Designing a minibinder for a WYL domain-containing protein

The target is a WYL domain-containing protein from Halobacteria.

Target sequence: MTAASREIVASERVHEQYVLDVQITRYVPDGETEPRYRFDAPEHTDIAFDDPEMATLYADIYFAVNGFVEAGTGDRGVPPEVMQAGKDTLAAYLVTQTSINWVASFYGAEPTRIERYISWVREKAEEIRTQVEKSN

Starting binder: EEEEEEEERRRRIERVIEDLRYYVEEVEKREKLDEEEKIDILLMVALYLLFRQFRRPKPSEEVIKFVREMVKKVMSGEISVEEFVEEFLKYLQ

Backbone model:
Amino acid sequence: MTAASREIVASERVHEQYVLDVQITRYVPDGETEPRYRFDAPEHTDIAFDDPEMATLYADIYFAVNGFVEAGTGDRGVPPEVMQAGKDTLAAYLVTQTSINWVASFYGAEPTRIERYISWVREKAEEIRTQVEKSN
Amino acid sequence: EEEEEEEERRRRIERVIEDLRYYVEEVEKREKLDEEEKIDILLMVALYLLFRQFRRPKPSEEVIKFVREMVKKVMSGEISVEEFVEEFLKYLQ
């Protein structure tokens, strides 16, 4: 069984489709009533979110740093591509793993500064996705 | 039971040390960042890893200041990552 692509089972729905076979899949886990949102990308390890806004932010970070893999060792918690991209990208990533208020606390800053970092990451992700579309 | 819990704690400490060592190396590879930005990034990663692994609440300003000083010492080579983690755990007591 290859892990080259994510297949959607009958009970799942595409929430957001991006370029390069990246998508966010909405599903309801067995025995639960609330949906979850799985980030799907080639060779990326599974990660899912309760909040669709966090899933979309995670996707934006993925594009902003030109992708990363959290293979079996990905439980270190922070992809090196994110850390190496600078503190604005790192802040956005940590928001997807915690919350905006937690990250603001870590940075010694107001949440509005963290929101500004997030907006910069989203803008860069959009630029990259647009360039991919033009290249095709 | 108690031996298993103690061994699990030891493994988590070793894991944090290994991960922090990795991140110190990774941040040093980033030539475009100045030293202060490298310290900021490693501080955030260290705080995240430590608080995640030991399931602690968000850090106080005093803890952030302490960890920042420890990170500076690690990056300058004054202390090892092992010494940093040991001092952090003592600080939390």

All structures and binding outcomes here are predictions, with no affinity measurements behind them.

1. Q: In the binder's first helix, Tyr22 and Tyr23 rest against target Arg76. Tyr23 also touches target Val78 and Met83 and hydrogen-bonds to the Val78 backbone. What does Y22L+Y23I do?

A: Computed binding goes down sharply, and no reliable bound arrangement emerges. Losing two broad rings may leave too little surface against the target, though either change could be responsible.

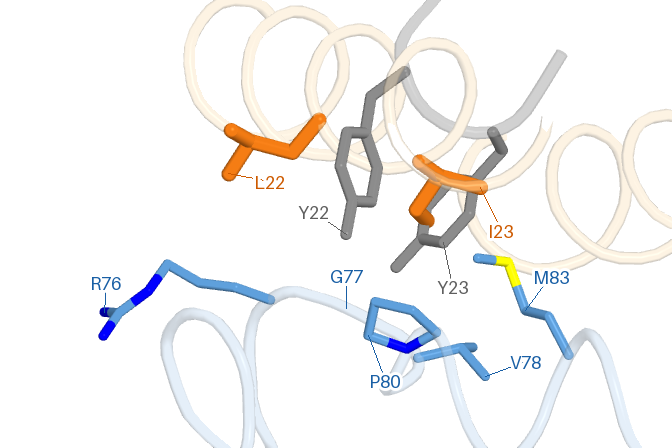
Y22L+Y23I near target Arg76, Val78 and Met83, with old side chains in gray, new ones in orange and target residues in blue. These views use one predicted model apiece and draw its polar contacts as dashes; the description keeps to bonds found in a majority of the models.

2. Q: Binder Arg30, in a loop, lies against target Gln84 and hydrogen-bonds to its backbone, while Tyr22 touches target Arg76. How does Y22I+R30H fare?

A: It is strongly disfavored by the calculation. The binder's placement becomes uncertain, leaving no contacts to interpret. Both failed candidates remove the Tyr22 ring, which hints that it is useful.

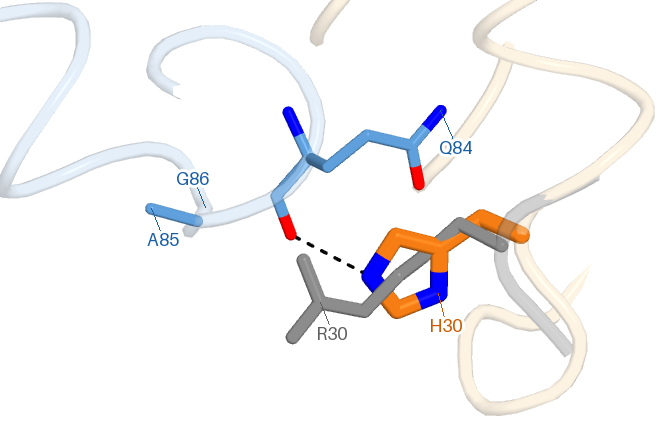
R30H beside target Gln84, Ala85 and Gly86.

3. Q: In the binder's second helix, Glu37 grazes target Gly86 and Lys87, and Leu49 grazes target Arg76. What follows from E37M+L49I?

A: The pair is predicted to be harmful. Met37 finds no lasting contact, and Ile49 remains marginal. Elsewhere, binder Glu26 and Arg30 lose their hydrogen bonds to target Gln84, and Glu26 leaves target Pro80. A shift in the binder's seating may be the cause.

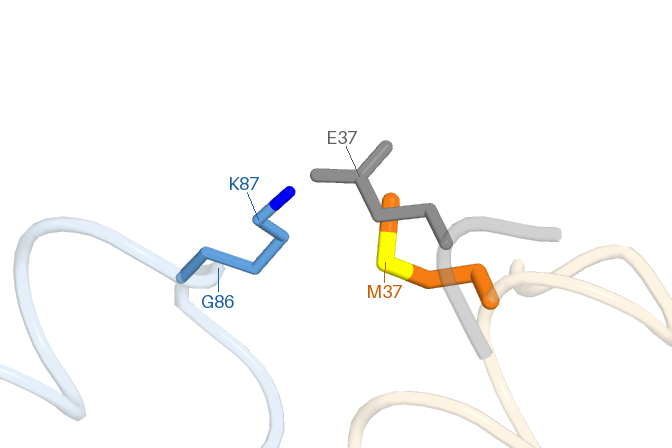
E37M near target Gly86 and Lys87.

4. Q: Binder Tyr23 lies across target Arg76, Val78 and Met83, whereas loop residue Pro57 has no consistent partner. What happens with Y23E+P57L?

A: This candidate comes out far behind in the prediction, with no dependable docking. Glutamate may be a poor neighbor for the nonpolar Val78 and Met83, but the loop change could also contribute.

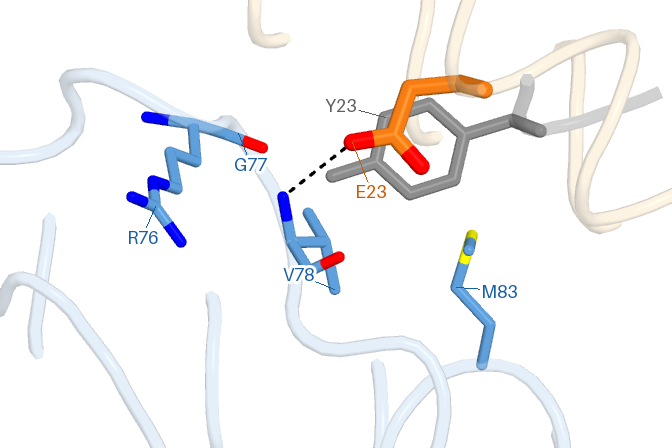
Y23E with target Arg76, Gly77, Val78 and Met83.

5. Q: Binder Tyr23 hydrogen-bonds to the backbone of target Val78, and loop residue Lys58 leans on target Trp102 and Ser105. What is the effect of Y23F+K58R?

A: It is predicted to be severely damaging, and the complex cannot be modelled with confidence. Phenylalanine keeps the ring's bulk without its hydroxyl, and arginine enlarges the charged group. Either might disturb the fit. The starting binder remains the best design so far.

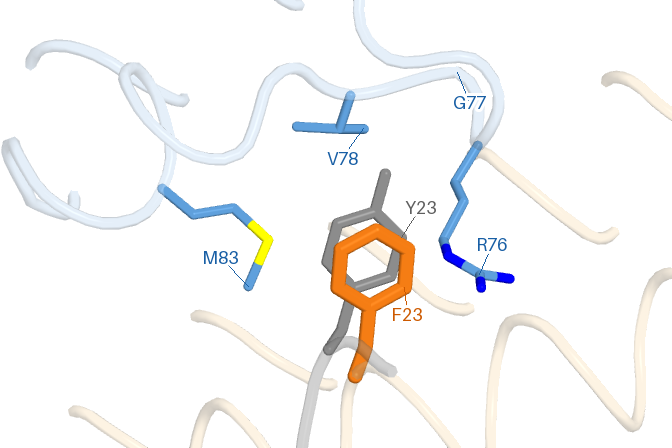
Y23F with target Arg76, Gly77, Val78 and Met83.

6. Q: In the binder's second helix, Ile41 sits against target Met83, Gly86 and Lys87, and Arg52 hydrogen-bonds to the backbone of target Asp75 and Arg76. How does I41W+R52E compare?

A: Computed binding drops steeply, and no trustworthy complex forms. Tryptophan may crowd a close-fitting site, while glutamate cannot donate arginine's hydrogen bonds and brings negative charge toward Asp75.

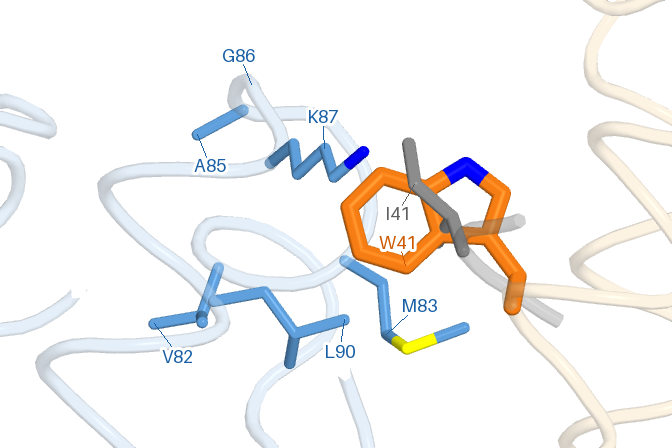
I41W among target Met83, Gly86, Lys87 and Leu90.

7. Q: In the loop after the binder's first helix, Arg30 touches and hydrogen-bonds to target Gln84, while Leu33 has no regular partner. What does R30V+L33F bring?

A: Computed binding goes up greatly, and both changes enter the best design so far. Val30 keeps touching Gln84 without the hydrogen bond, and Phe33 reaches Gln84 and Gly86, although binder Glu26 leaves target Pro80. Glycine leaves the backbone exposed, which plausibly suits a flat ring, but the two changes share the credit.

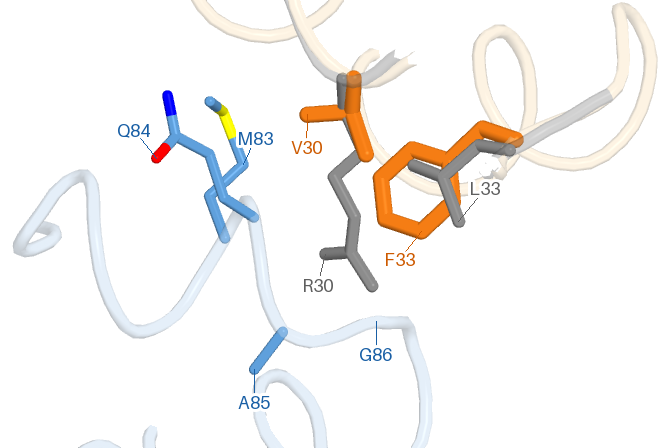
R30V+L33F beside target Met83, Gln84, Ala85 and Gly86.

8. Q: Binder Glu26, in the first helix, touches target Met83 and hydrogen-bonds to Gln84. Tyr48, in the second, spans target Gly77, Val78, Leu94, Gln97 and Thr98. What comes of E26H+Y48N?

A: The calculation disfavors it. His26 touches Pro80 and bonds to Gln84 through its own backbone, and binder Val45 gains target Val78. Asn48, however, reaches only Leu94. A small polar side chain probably underfills the space the ring occupied.

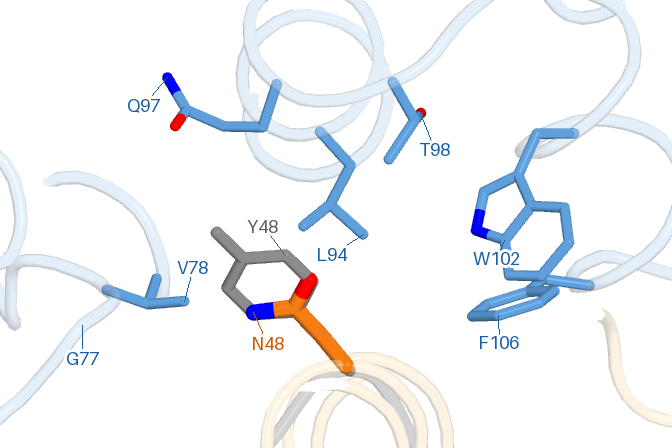
Y48N with target Gly77, Val78, Leu94, Gln97 and Thr98.

9. Q: Binder Tyr23 still meets target Arg76, Val78 and Met83, and Lys58 meets target Trp102 and Ser105. Where does Y23I+K58V land?

A: It comes out behind the best design so far in the prediction. Ile23 retains only Met83, and Val58 only Trp102. Binder Val45 gains target Val78, but binder Asp19 loses its salt bridge to Arg76 and Glu26 leaves Met83. These losses may add up, with no clear single cause.

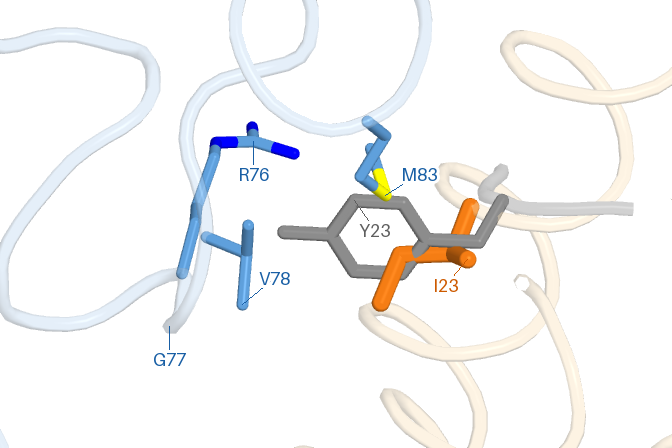
Y23I with target Arg76, Gly77, Val78 and Met83.

10. Q: Binder Arg15, in the first helix, now only brushes target Asp75. Tyr22 rests on target Arg76 and Pro80, and Glu37 hydrogen-bonds to the target's Lys87 backbone. What does R15I+Y22F+E37D do?

A: The trio is predicted to be harmless but offers no gain, so it is not kept. Phe22 preserves both contacts, suggesting that the ring matters more than the hydroxyl. Ile15 has no stable partner, Asp37 hardly reaches Lys87, and binder Glu26 leaves target Met83, all at little apparent cost.

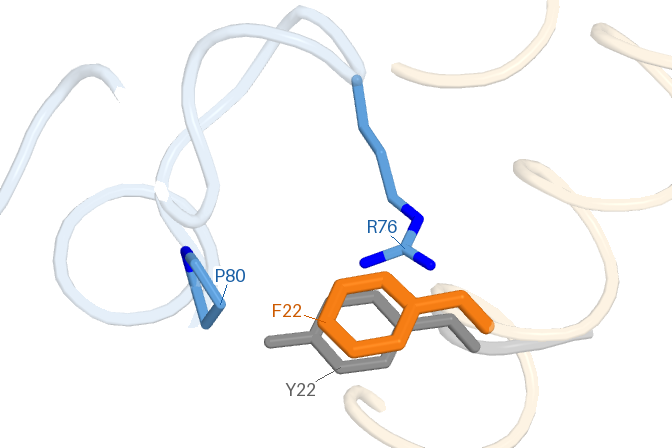
Y22F beside target Arg76 and Pro80.

11. Q: Binder Tyr23 covers target Arg76, Val78 and Met83, and Glu26 meets target Met83 and Gln84. Asp40, in the second helix, forms a salt bridge with target Lys87. How does Y23A+E26V+D40E perform?

A: It is predicted to be advantageous and becomes the best design so far. Ala23 touches only Met83, Val26 fits against Pro80, Met83 and Gln84, and Glu40 keeps the salt bridge. Binder Met44 gains target Lys87 and Ala91, and Val45 gains Val78, while Asp19 loses its salt bridge and Ile41 leaves Met83. Smaller side chains may let the helices settle differently. Tyr23 is evidently dispensable in this combination.

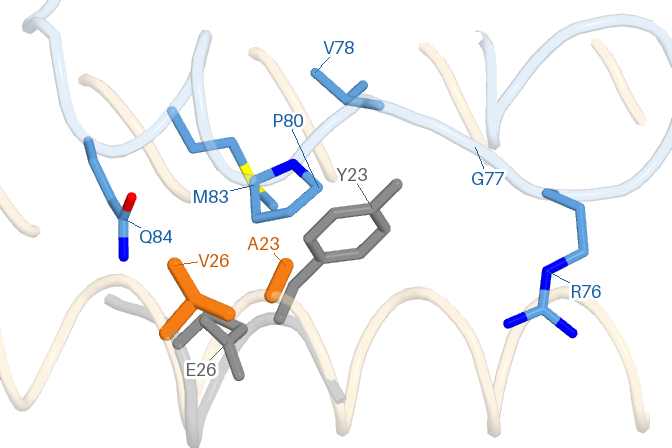
Y23A+E26V with target Arg76, Val78, Pro80, Met83 and Gln84.

12. Q: Binder Asp19, in the first helix, now simply lies against target Arg76, and loop residue Pro57 skims target Trp102. What results from D19Q+P57G?

A: The calculation favors this pair, and both changes are carried forward. Gln19 touches Arg76 and Gly77 and hydrogen-bonds to the target's Gly74 backbone, while the Gly57 backbone bonds to Trp102. Glutamine's longer reach and glycine's flexibility may each make room for a new bond.

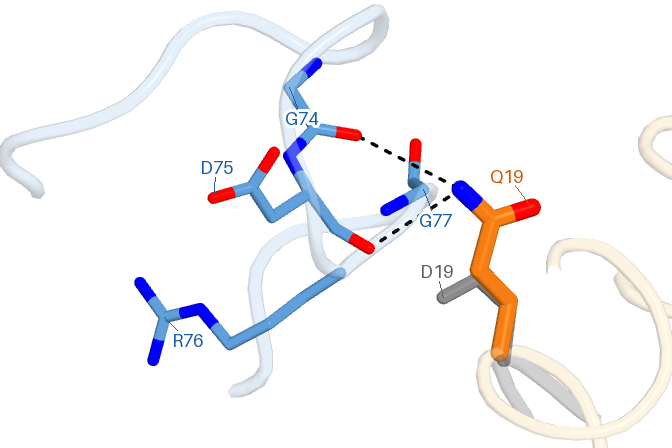
D19Q beside target Gly74, Asp75, Arg76 and Gly77.

13. Q: Binder Ala23 touches target Met83, and Phe51, in the second helix, rests on target Trp102. What is the outcome of A23P+F51Y?

A: Computed binding goes down. Pro23 keeps Met83, but Tyr51 scarcely meets Trp102, and binder Gln19 stops resting on target Arg76. Proline may distort the first helix, and the added hydroxyl may displace the ring at position 51.

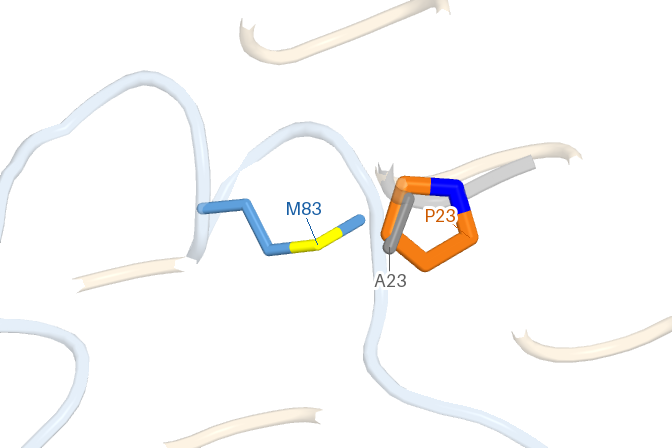
A23P next to target Met83.

14. Q: Binder Met44, in the second helix, nestles among target Lys87, Leu90, Ala91 and Phe106. Ile64, in the third, also touches Phe106. How does M44D+I64F fare?

A: It is predicted to be damaging. Phe64 keeps Phe106, and Asp44 touches Phe106 and hydrogen-bonds to target Tyr107, but loses methionine's other three partners. Binder Gln19 and Glu37 also lose their bonds to the target backbone. Placing a short, charged side chain in a largely nonpolar site probably costs more than the new bond repays.

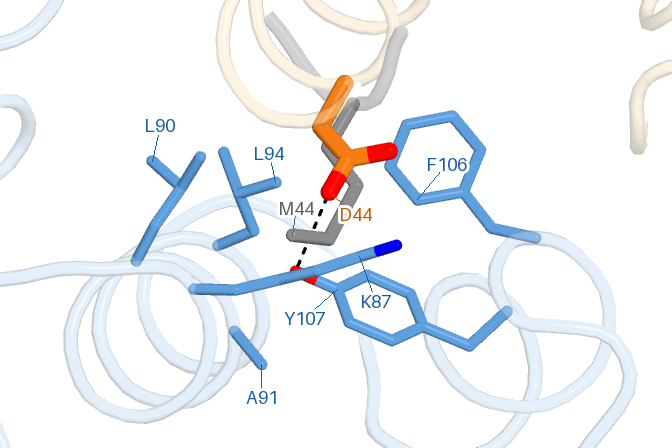
M44D among target Lys87, Leu90, Ala91, Phe106 and Tyr107.

15. Q: Binder Gln19 bonds to the backbone of target Gly74 and touches Arg76 and Gly77, while Ile41 sits on target Gly86, Lys87 and Leu90. What happens with Q19Y+I41K?

A: This candidate falls behind in the prediction despite new hydrogen bonds to the target backbone, from Tyr19 to Asp75 and from Lys41 to Met83 and Ala85. Binder Tyr22 gains Met83, but Phe33 leaves Gly86, and Glu37 and Met44 lose Lys87. Lysine may disrupt the close fit there, although Tyr19 could share the blame.

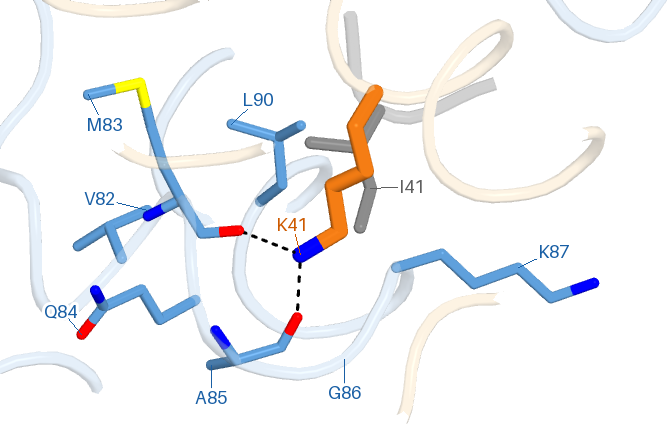
I41K among target Met83, Ala85, Gly86, Lys87 and Leu90.

16. Q: Binder Val26 contacts target Pro80, Met83 and Gln84, and Tyr48 contacts target Val78, Leu94, Gln97, Thr98 and Trp102. What does V26A+Y48M do?

A: The prediction finds it harmful. Ala26 touches Pro80 and makes a backbone hydrogen bond to Gln84, while Met48 keeps only Leu94 and Trp102. Both changes reduce coverage, the likely reason for the decline.

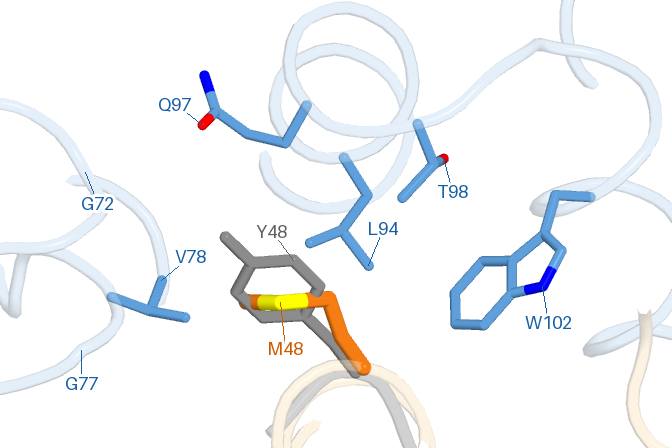
Y48M with target Val78, Leu94, Gln97, Thr98 and Trp102.

The best design overall is candidate 12, which carries D19Q+Y23A+E26V+R30V+L33F+D40E+P57G. Its interface is modelled with confidence, and its predicted binding is far better than that of the starting binder.

Final binder: EEEEEEEERRRRIERVIEQLRYAVEVVEKVEKFDEEEKIEILLMVALYLLFRQFRRGKPSEEVIKFVREMVKKVMSGEISVEEFVEEFLKYLQ

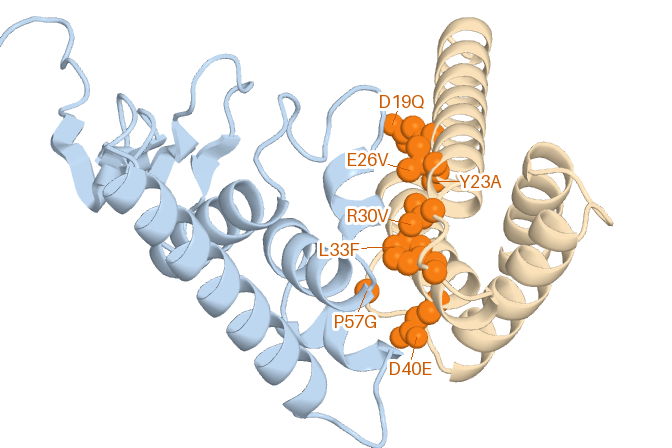
The final complex, with the target in pale blue, the binder in pale orange and side chains that differ from the start as orange spheres.

For this target, the predictions favor a largely nonpolar center on the binder's second helix: Ile41, Met44 and Val45 around target Leu90, and the broad ring of Tyr48 across Val78, Leu94, Gln97 and Thr98. Binder Phe51 and Pro59 cover target Trp102, and Leu47, Pro59 and Ile64 meet Phe106. Along target Pro80 to Gly86, they favor a ring at binder position 22, compact nonpolar side chains at 23, 26 and 30, and phenylalanine at 33.

The favored polar contacts surround this center. Binder Glu40 pairs with target Lys87, Gln19 and Arg52 bond to the backbone of the target's Gly72 to Gly74 loop, and the Gly57 backbone bonds to Trp102.

The predictions argue against charge at binder positions 41 and 44, tryptophan at 41, glutamate at 52, proline at 23, and losing the ring at 22 or 48. These changes are all tested in combinations, so each lesson is an inference. Overall, the calculation tends to favor keeping the nonpolar center well filled over trading its contacts for extra hydrogen bonds.